Side-chain replacements in a minibinder against a Dendrobium TF-B3 domain-containing protein

The chemical problem at this site is to cover a largely nonpolar surface, spread over helices, strands and loops, while accommodating the charged and polar groups scattered across it. The target is a TF-B3 domain-containing protein from Dendrobium, possibly a single domain of it, and the binder is a helical protein of 90 residues.

Target sequence: MNGEWVLVAEKMLQASDLNTNQNRLLLRRCDAQKRLLPLLRQSELEAVMNSNGGLNIEISTANCDKVFEVQFKHWGSSKGFIFNGRGWRNLRSHFKEMLTEGNILRFYRFRGDGEREEGRDRKLQMRMVVVPSSEMMKAADILVSFRRKRPSAISAG

Starting binder sequence: SDEEFAKRVKRFIRRAKKKLKKGLFSKKTKKIIIKIISAYIFILREIIYQSKEELKKTGGKDKEAKKILKEAKKTVKKLIKLRKELRKAL

Predicted starting complex, target first:
């Protein structure tokens, strides 16, 4: 992302992130504290830290026209930062096939976006990308290969 | 690089088609392959989006972005077709 889109959070999905009863994505604390919070206006920061409803963030992808409005908030007494709410539930449902353990979510914000510096009436906008981990891609290659040094079991048999 | 990723995915498609044709996938493996394909489509569509943005910025002059866009679109089409075949074979 040539200085236009900046990675602000990255999470390898864990079972708890996919649990429909918990309905939240737990962000890495370093991503939230070092990359997301510094982008916020004071009122937005107060919403994240102190508001019961958190800060509304728009998440988009290149994969559909929908924009998912998730809540970004500090989670209780020191457990970290989360994306949650109806928008997160809808996003998780929409991308159910690819939101699995071992895949990586990356969130990007546009660095040159003047909206964060102008007056009122902005919504923080992010792009989400789902990326298979290196391990998942290696497993995929193994699942489709016939073995590096020997053909499939059929050939060896 | 985006070009190396596209080549890797093309090799994956060719091998998966061959194994599917020979009946070498279990139902469980087919489901796993479908999920992997969906993730590949997702990231290729992001690559397509970024390539289009680069072409907009350069007035269509970025030859590498043009090449990447063309190859990524082709690859997504092949992945969608393969995913349909796998779903039918479940």
């Amino acid at each position: 992302m040539n200085g236009e889109w900046v990675l602000v959070a990255e999470k390898m999905l864990q079972a708890s992130d996919l649990n429909t009863n918990q309905n939240r994505l737990l962000l890495r604390r370093c991503d939230a504290q070092k990359r997301l919070l510094p982008l916020l206006r004071q009122s937005e920061l107060e919403a994240v830290m102190n508001s019961n409803g958190g800060l509304n963030i728009e998440i988009s992808t290149a994969n559909c026209d929908k924009v998912f409005e998730v809540q970004f908030k500090h989670w209780g007494s020191s457990k970290g930062f989360i994306f949650n709410g109806r928008g997160w539930r809808n996003l998780r449902s929409h991308f159910k096939e690819m939101l699995t353990e071992g895949n990586i979510l990356r969130f990007y914000r546009f660095r040159g976006d003047g909206e964060r510096e102008e007056g009122r009436d902005r919504k923080l906008q992010m792009r989400m990308v789902v990326v298979p981990s290196s391990e998942m891609m290696k497993a995929a290659d193994i699942l489709v290969s016939f073995r590096r040094k020997r053909p499939s079991a059929i050939s060896a048999g | 690089s985006d070009e190396e990723f596209a080549k890797r995915v093309k090799r994956f498609i060719r091998r998966a088609k061959k194994k599917l044709k020979k009946g070498l996938f279990s139902k469980k493996t087919k489901k796993i392959i479908i999920k992997i394909i969906s993730a590949y489509i997702f990231i290729l569509r992001e690559i397509i989006y970024q390539s289009k943005e680069e072409l907009k910025k350069t007035g269509g002059k970025d030859k590498e972005a043009k090449k990447i866009l063309k190859e990524a679109k082709k690859t997504v089409k092949k992945l969608i077709k393969l995913r349909k075949e796998l779903r039918k074979a479940l």

All structures and effects come from comparing computed models, and none is measured. The binder's first helix lies against the target's Met137 to Phe146, while its second helix crosses the strand bearing the target's Val129. Each round alters the working design, the best so far, and all replacements are in the binder.

Round 1. Changing phenylalanine 12 to tyrosine and phenylalanine 25 to tyrosine is predicted to be damaging. In the first helix, Tyr12 keeps the old packing against the target's Ala140 and Val144. Loop residue 25, which only grazed the target, now hydrogen bonds to the backbone of Leu143. Placing hydroxyls near nonpolar surface may cost more than that bond returns, but neither replacement is tested alone. Both are dropped.

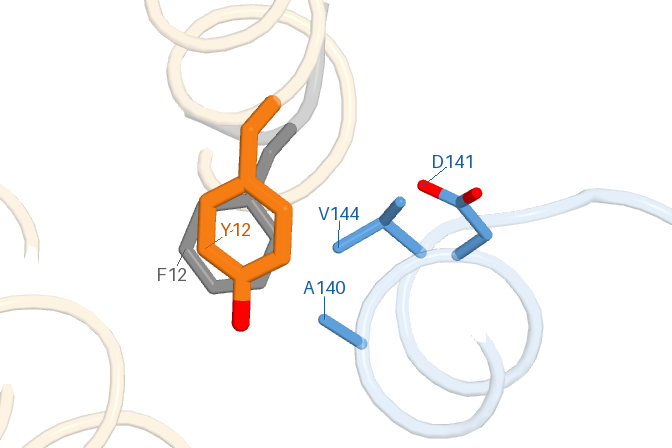
Phenylalanine 12 to tyrosine beside the target's Ala140, Asp141 and Val144, with the old side chain gray, the new one orange and target residues blue. Dashes in these pictures mark polar contacts in a single prediction; the text goes by what most predictions agree on, which may be fewer bonds.

Round 2. With lysine 19 to leucine, the modelled interface deteriorates. This first-helix lysine hydrogen bonds to the target backbone at Leu143 and Ser145 and packs against Val144 and Phe146. Leucine retains only Val144, and the binder's Lys18 also loses Phe146. Poorer coverage of that aromatic ring may contribute, and the lysine stays.

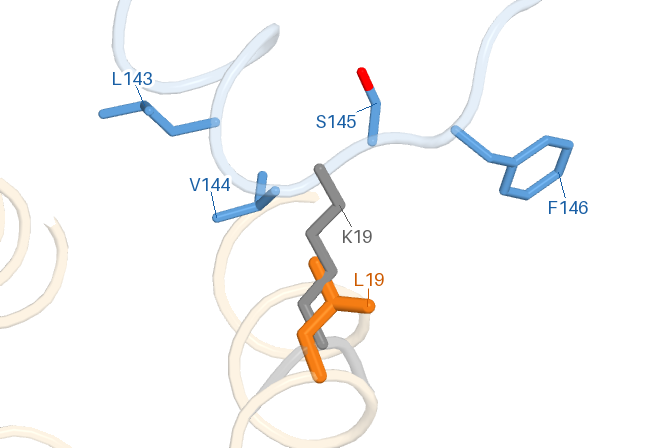
Lysine 19 to leucine, with the target's Leu143, Val144, Ser145 and Phe146.

Round 3. Arginine 45 to lysine, in the second helix, is predicted to be tolerated. Lysine still rests against the target's Asn63 but lacks the arginine's hydrogen bond to it, suggesting that this bond adds little. The working design is unchanged.

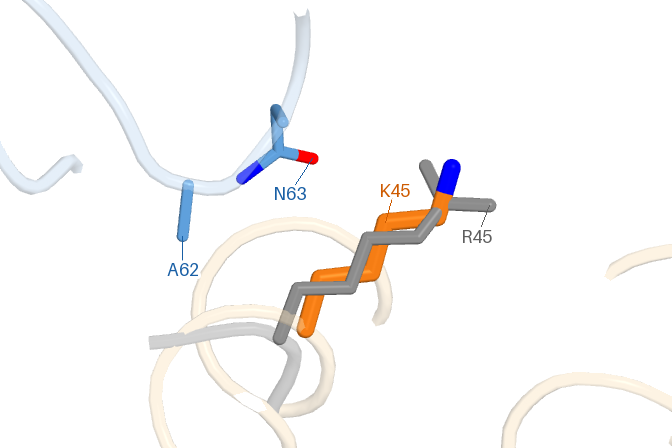
Arginine 45 to lysine, with the target's Ala62 and Asn63.

Round 4. Combining alanine 16 to asparagine with tyrosine 49 to leucine ranks far worse. Originally, Ala16 in the first helix touches the target's Val144, and Tyr49 in the second lies against Ala62 and Arg127. The variant cannot be placed reliably on the target, so its contacts are unknown. Crowding Val144 with a polar amide and removing the aromatic ring are both possible causes. Neither replacement is kept.

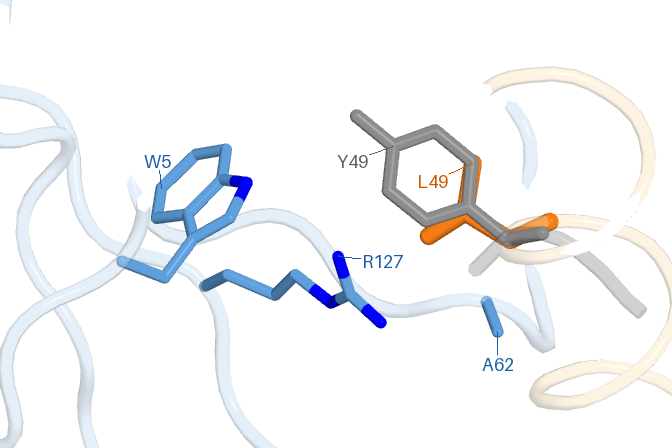
Tyrosine 49 to leucine, with the target's Trp5, Ala62 and Arg127.

Round 5. With alanine 39 to threonine and glutamate 46 to aspartate, both in the second helix, the modelled interface improves greatly. Where alanine touched the target's Pro132, threonine packs against Met98 and Met136 and hydrogen bonds to Asn103. Its methyl and hydroxyl groups plausibly suit this mixed environment. Asp46 keeps contact with the target's Val129 but, in this model, lacks the glutamate's salt bridge to Arg127. The gain belongs to the pair, and both enter the working design.

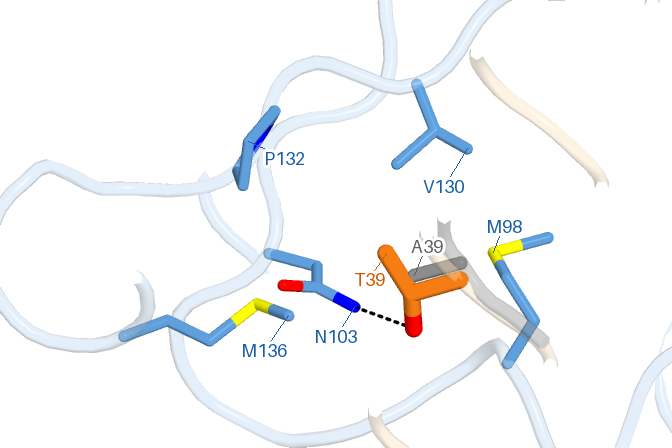
Alanine 39 to threonine, with the target's Met98, Asn103, Pro132 and Met136.

Round 6. Isoleucine 43 to phenylalanine is predicted to be advantageous. This second-helix position previously touched the target's Pro132, and the ring now also reaches Val129 and Val131, probably covering more of the nonpolar strand. Nearby, the binder's Thr39 exchanges Met98 for Pro132. Phe43 is carried forward.

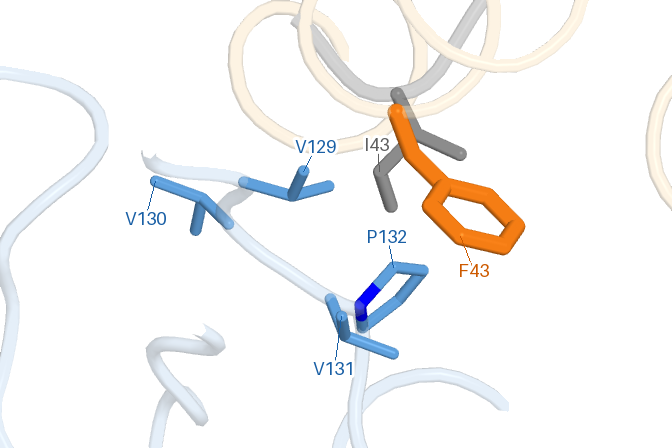
Isoleucine 43 to phenylalanine, with the target's Val129, Val131 and Pro132.

Round 7. Lysine 57 to tryptophan, together with arginine 87 to isoleucine, leaves the ranking about the same. In the second helix, Lys57 has no persistent partner by this stage, whereas tryptophan reaches the target's Asn2 and Gly3. In the third helix, Ile87 gives up the salt bridge to the target's Glu97, and the binder's Ser38 loses its hydrogen bond to that glutamate. Gains and losses may cancel, or all may be minor. Neither replacement is adopted.

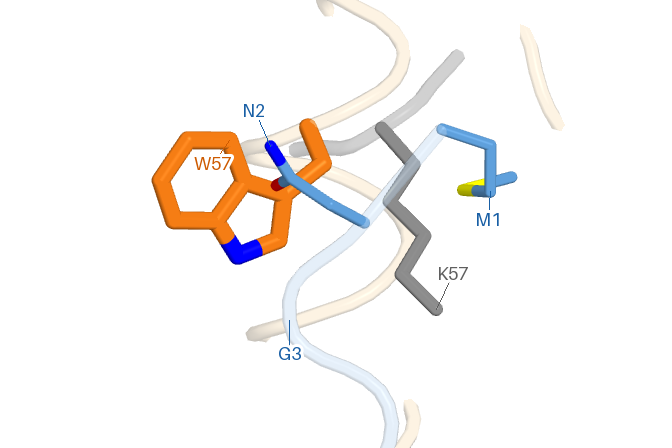
Lysine 57 to tryptophan, with the target's Met1, Asn2 and Gly3.

Round 8. Predicted binding is much weaker with arginine 8 to asparagine and aspartate 46 to phenylalanine. In the first helix, Asn8 still touches the target's Met137 but loses the salt bridge to Asp141. Asp46 pairs with the target's Arg127 in the current working design, and phenylalanine forfeits this while keeping Val129 and reaching Met1. The lost charge pairs are a likely cause, despite new polar contacts elsewhere, including one from the binder's Arg11 to Asp141. The two effects cannot be separated, and both replacements are discarded.

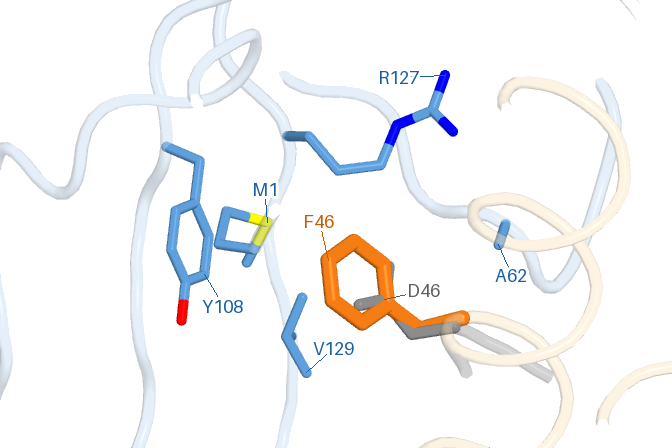
Aspartate 46 to phenylalanine, with the target's Met1, Ala62, Arg127 and Val129.

Round 9. Lysine 57 to arginine is predicted to be neutral. Neither side chain holds a lasting contact with the target, consistent with a position at the margin of the interface. The lysine remains.

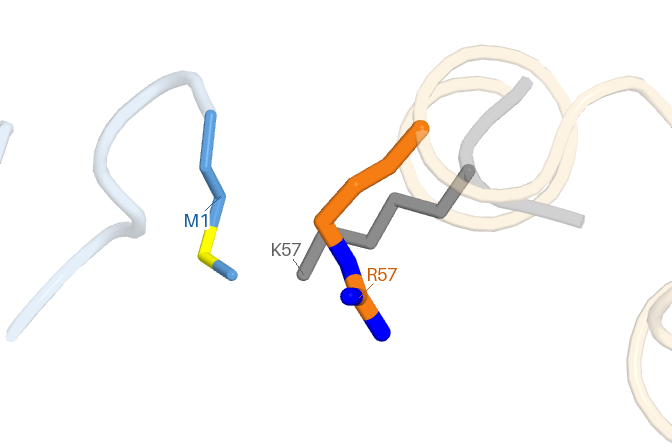
Lysine 57 to arginine, near the target's Met1.

Round 10. Threonine 39 to aspartate is expected to hurt severely. Aspartate keeps the target's Met136 but loses the packing against Pro132 and the hydrogen bond to Asn103, while the binder's neighbouring Ser38 disengages from Glu97. A carboxylate is probably costly to bury among these mostly nonpolar groups, and it may also repel Glu97. Threonine is retained.

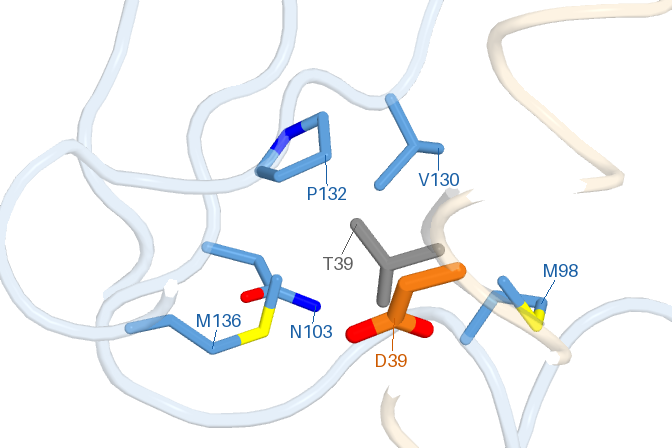
Threonine 39 to aspartate, with the target's Met98, Asn103, Pro132 and Met136.

Round 11. Lysine 19 to alanine ranks about level with the working design. The hydrogen bonds to the target backbone and the Val144 contact disappear, but alanine touches Phe146, and the binder's Phe25 gains contact with that ring as Lys18 loses it. The hydrogen bonds therefore seem dispensable. Leucine may have fared worse because it left Phe146 less covered, although it was tested in an earlier design. Alanine is not adopted.

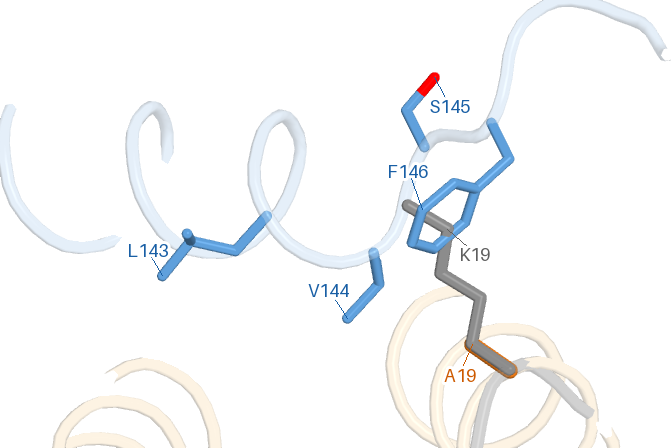
Lysine 19 to alanine, with the target's Leu143, Val144, Ser145 and Phe146.

Round 12. The modelled interface deteriorates sharply with isoleucine 34 to lysine and aspartate 46 to methionine. Second-helix Ile34 only brushes the target's Glu97, and lysine finds no stable partner. Met46 packs against the target's Met1, Ala62 and Val129 but cannot form the salt bridge to Arg127, and the binder's Arg87 also loses its bridge to Glu97. As in round 8, this suggests that extra packing is a poor substitute for the acid at position 46, though the accompanying replacement may contribute. Both are dropped.

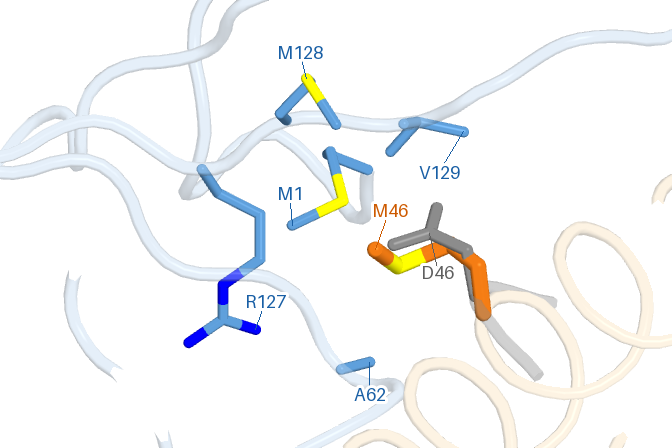
Aspartate 46 to methionine, with the target's Met1, Ala62, Arg127 and Val129.

Round 13. Lysine 18 to glutamate, in the first helix, is predicted to be tolerated. Both residues lie against the target's Phe146, so the contact probably depends on the hydrocarbon part of the side chain more than on its charge. The working design keeps lysine.

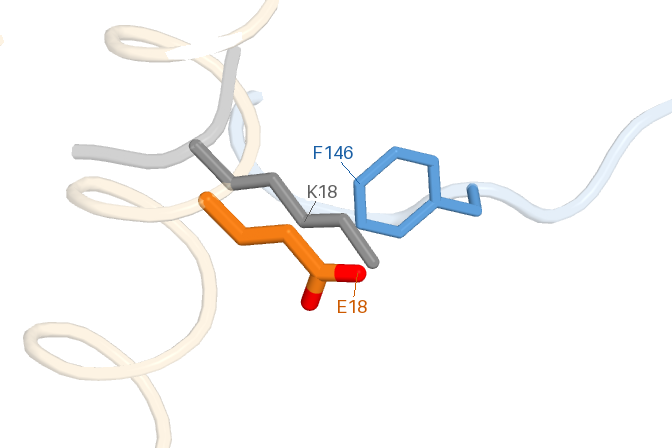
Lysine 18 to glutamate, with the target's Phe146.

Round 14. Predicted binding is weaker with phenylalanine 42 to isoleucine. In the second helix, isoleucine preserves the backbone hydrogen bond to the target's Asn63 and the packing against Asn63, Phe95 and Met98. It no longer reaches Thr61, Met128, Val129 or Val130, which suggests that the smaller, branched side chain underfills this pocket. Phenylalanine stays.

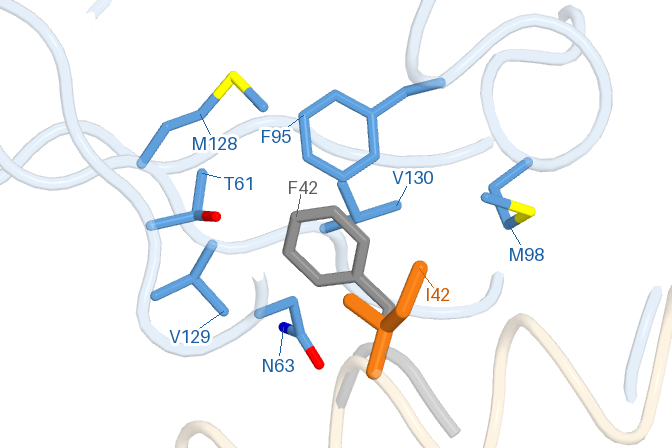
Phenylalanine 42 to isoleucine, with the target's Thr61, Asn63, Phe95, Met98 and Met128 to Val130.

Round 15. Leucine 24 to tyrosine makes no appreciable difference to the ranking. Either side chain at this loop position packs against the target's Phe146, and the larger ring finds no additional partner. The replacement is not kept.

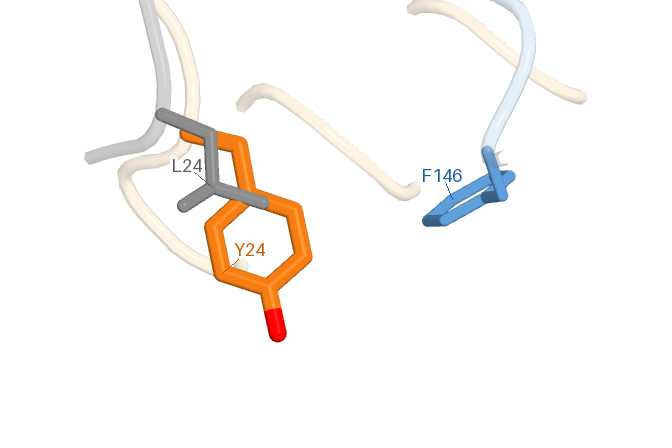
Leucine 24 to tyrosine, with the target's Phe146.

The best design overall comes from round 6 and carries alanine 39 to threonine, isoleucine 43 to phenylalanine and glutamate 46 to aspartate. It ranks far better than the start, and its interface is predicted with confidence.

Final binder sequence: SDEEFAKRVKRFIRRAKKKLKKGLFSKKTKKIIIKIISTYIFFLRDIIYQSKEELKKTGGKDKEAKKILKEAKKTVKKLIKLRKELRKAL

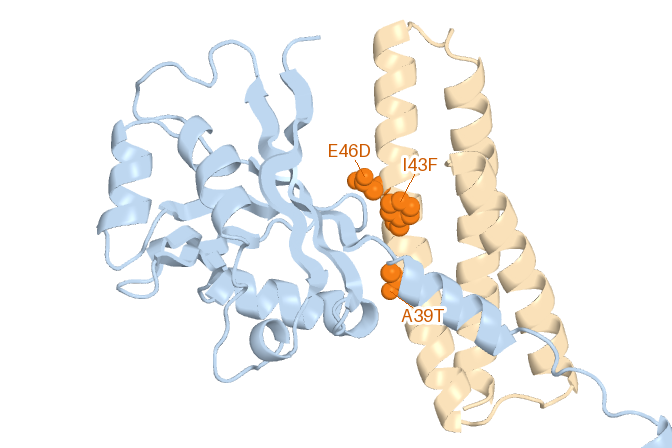
The final complex, with the target pale blue, the binder pale orange and side chains that differ from the start shown as orange spheres.

The predictions favor an interface centred on the binder's second helix. Phenylalanine suits position 42, in the pocket lined by the target's Phe95, Met98 and Val130, and position 43, over Val129, Val131 and Pro132. Position 39 favors a small, uncharged residue, with threonine able to pack against the target's Met136 and hydrogen bond to Asn103. Aspartate at 46, facing the target's Arg127, also appears favorable, although it is never tested alone.

On weaker evidence from paired replacements, the models support keeping the binder's Arg8 opposite the target's Asp141, Phe12 and Ala16 against Val144, Phe25 in the loop, and Tyr49 beside Arg127. Binder positions 18, 24, 45 and 57 accept the alternatives tried without benefit. The predictions argue against a negative charge at 39, a smaller aliphatic residue at 42, leucine at 19 and, less certainly, a large nonpolar side chain in place of the acid at 46.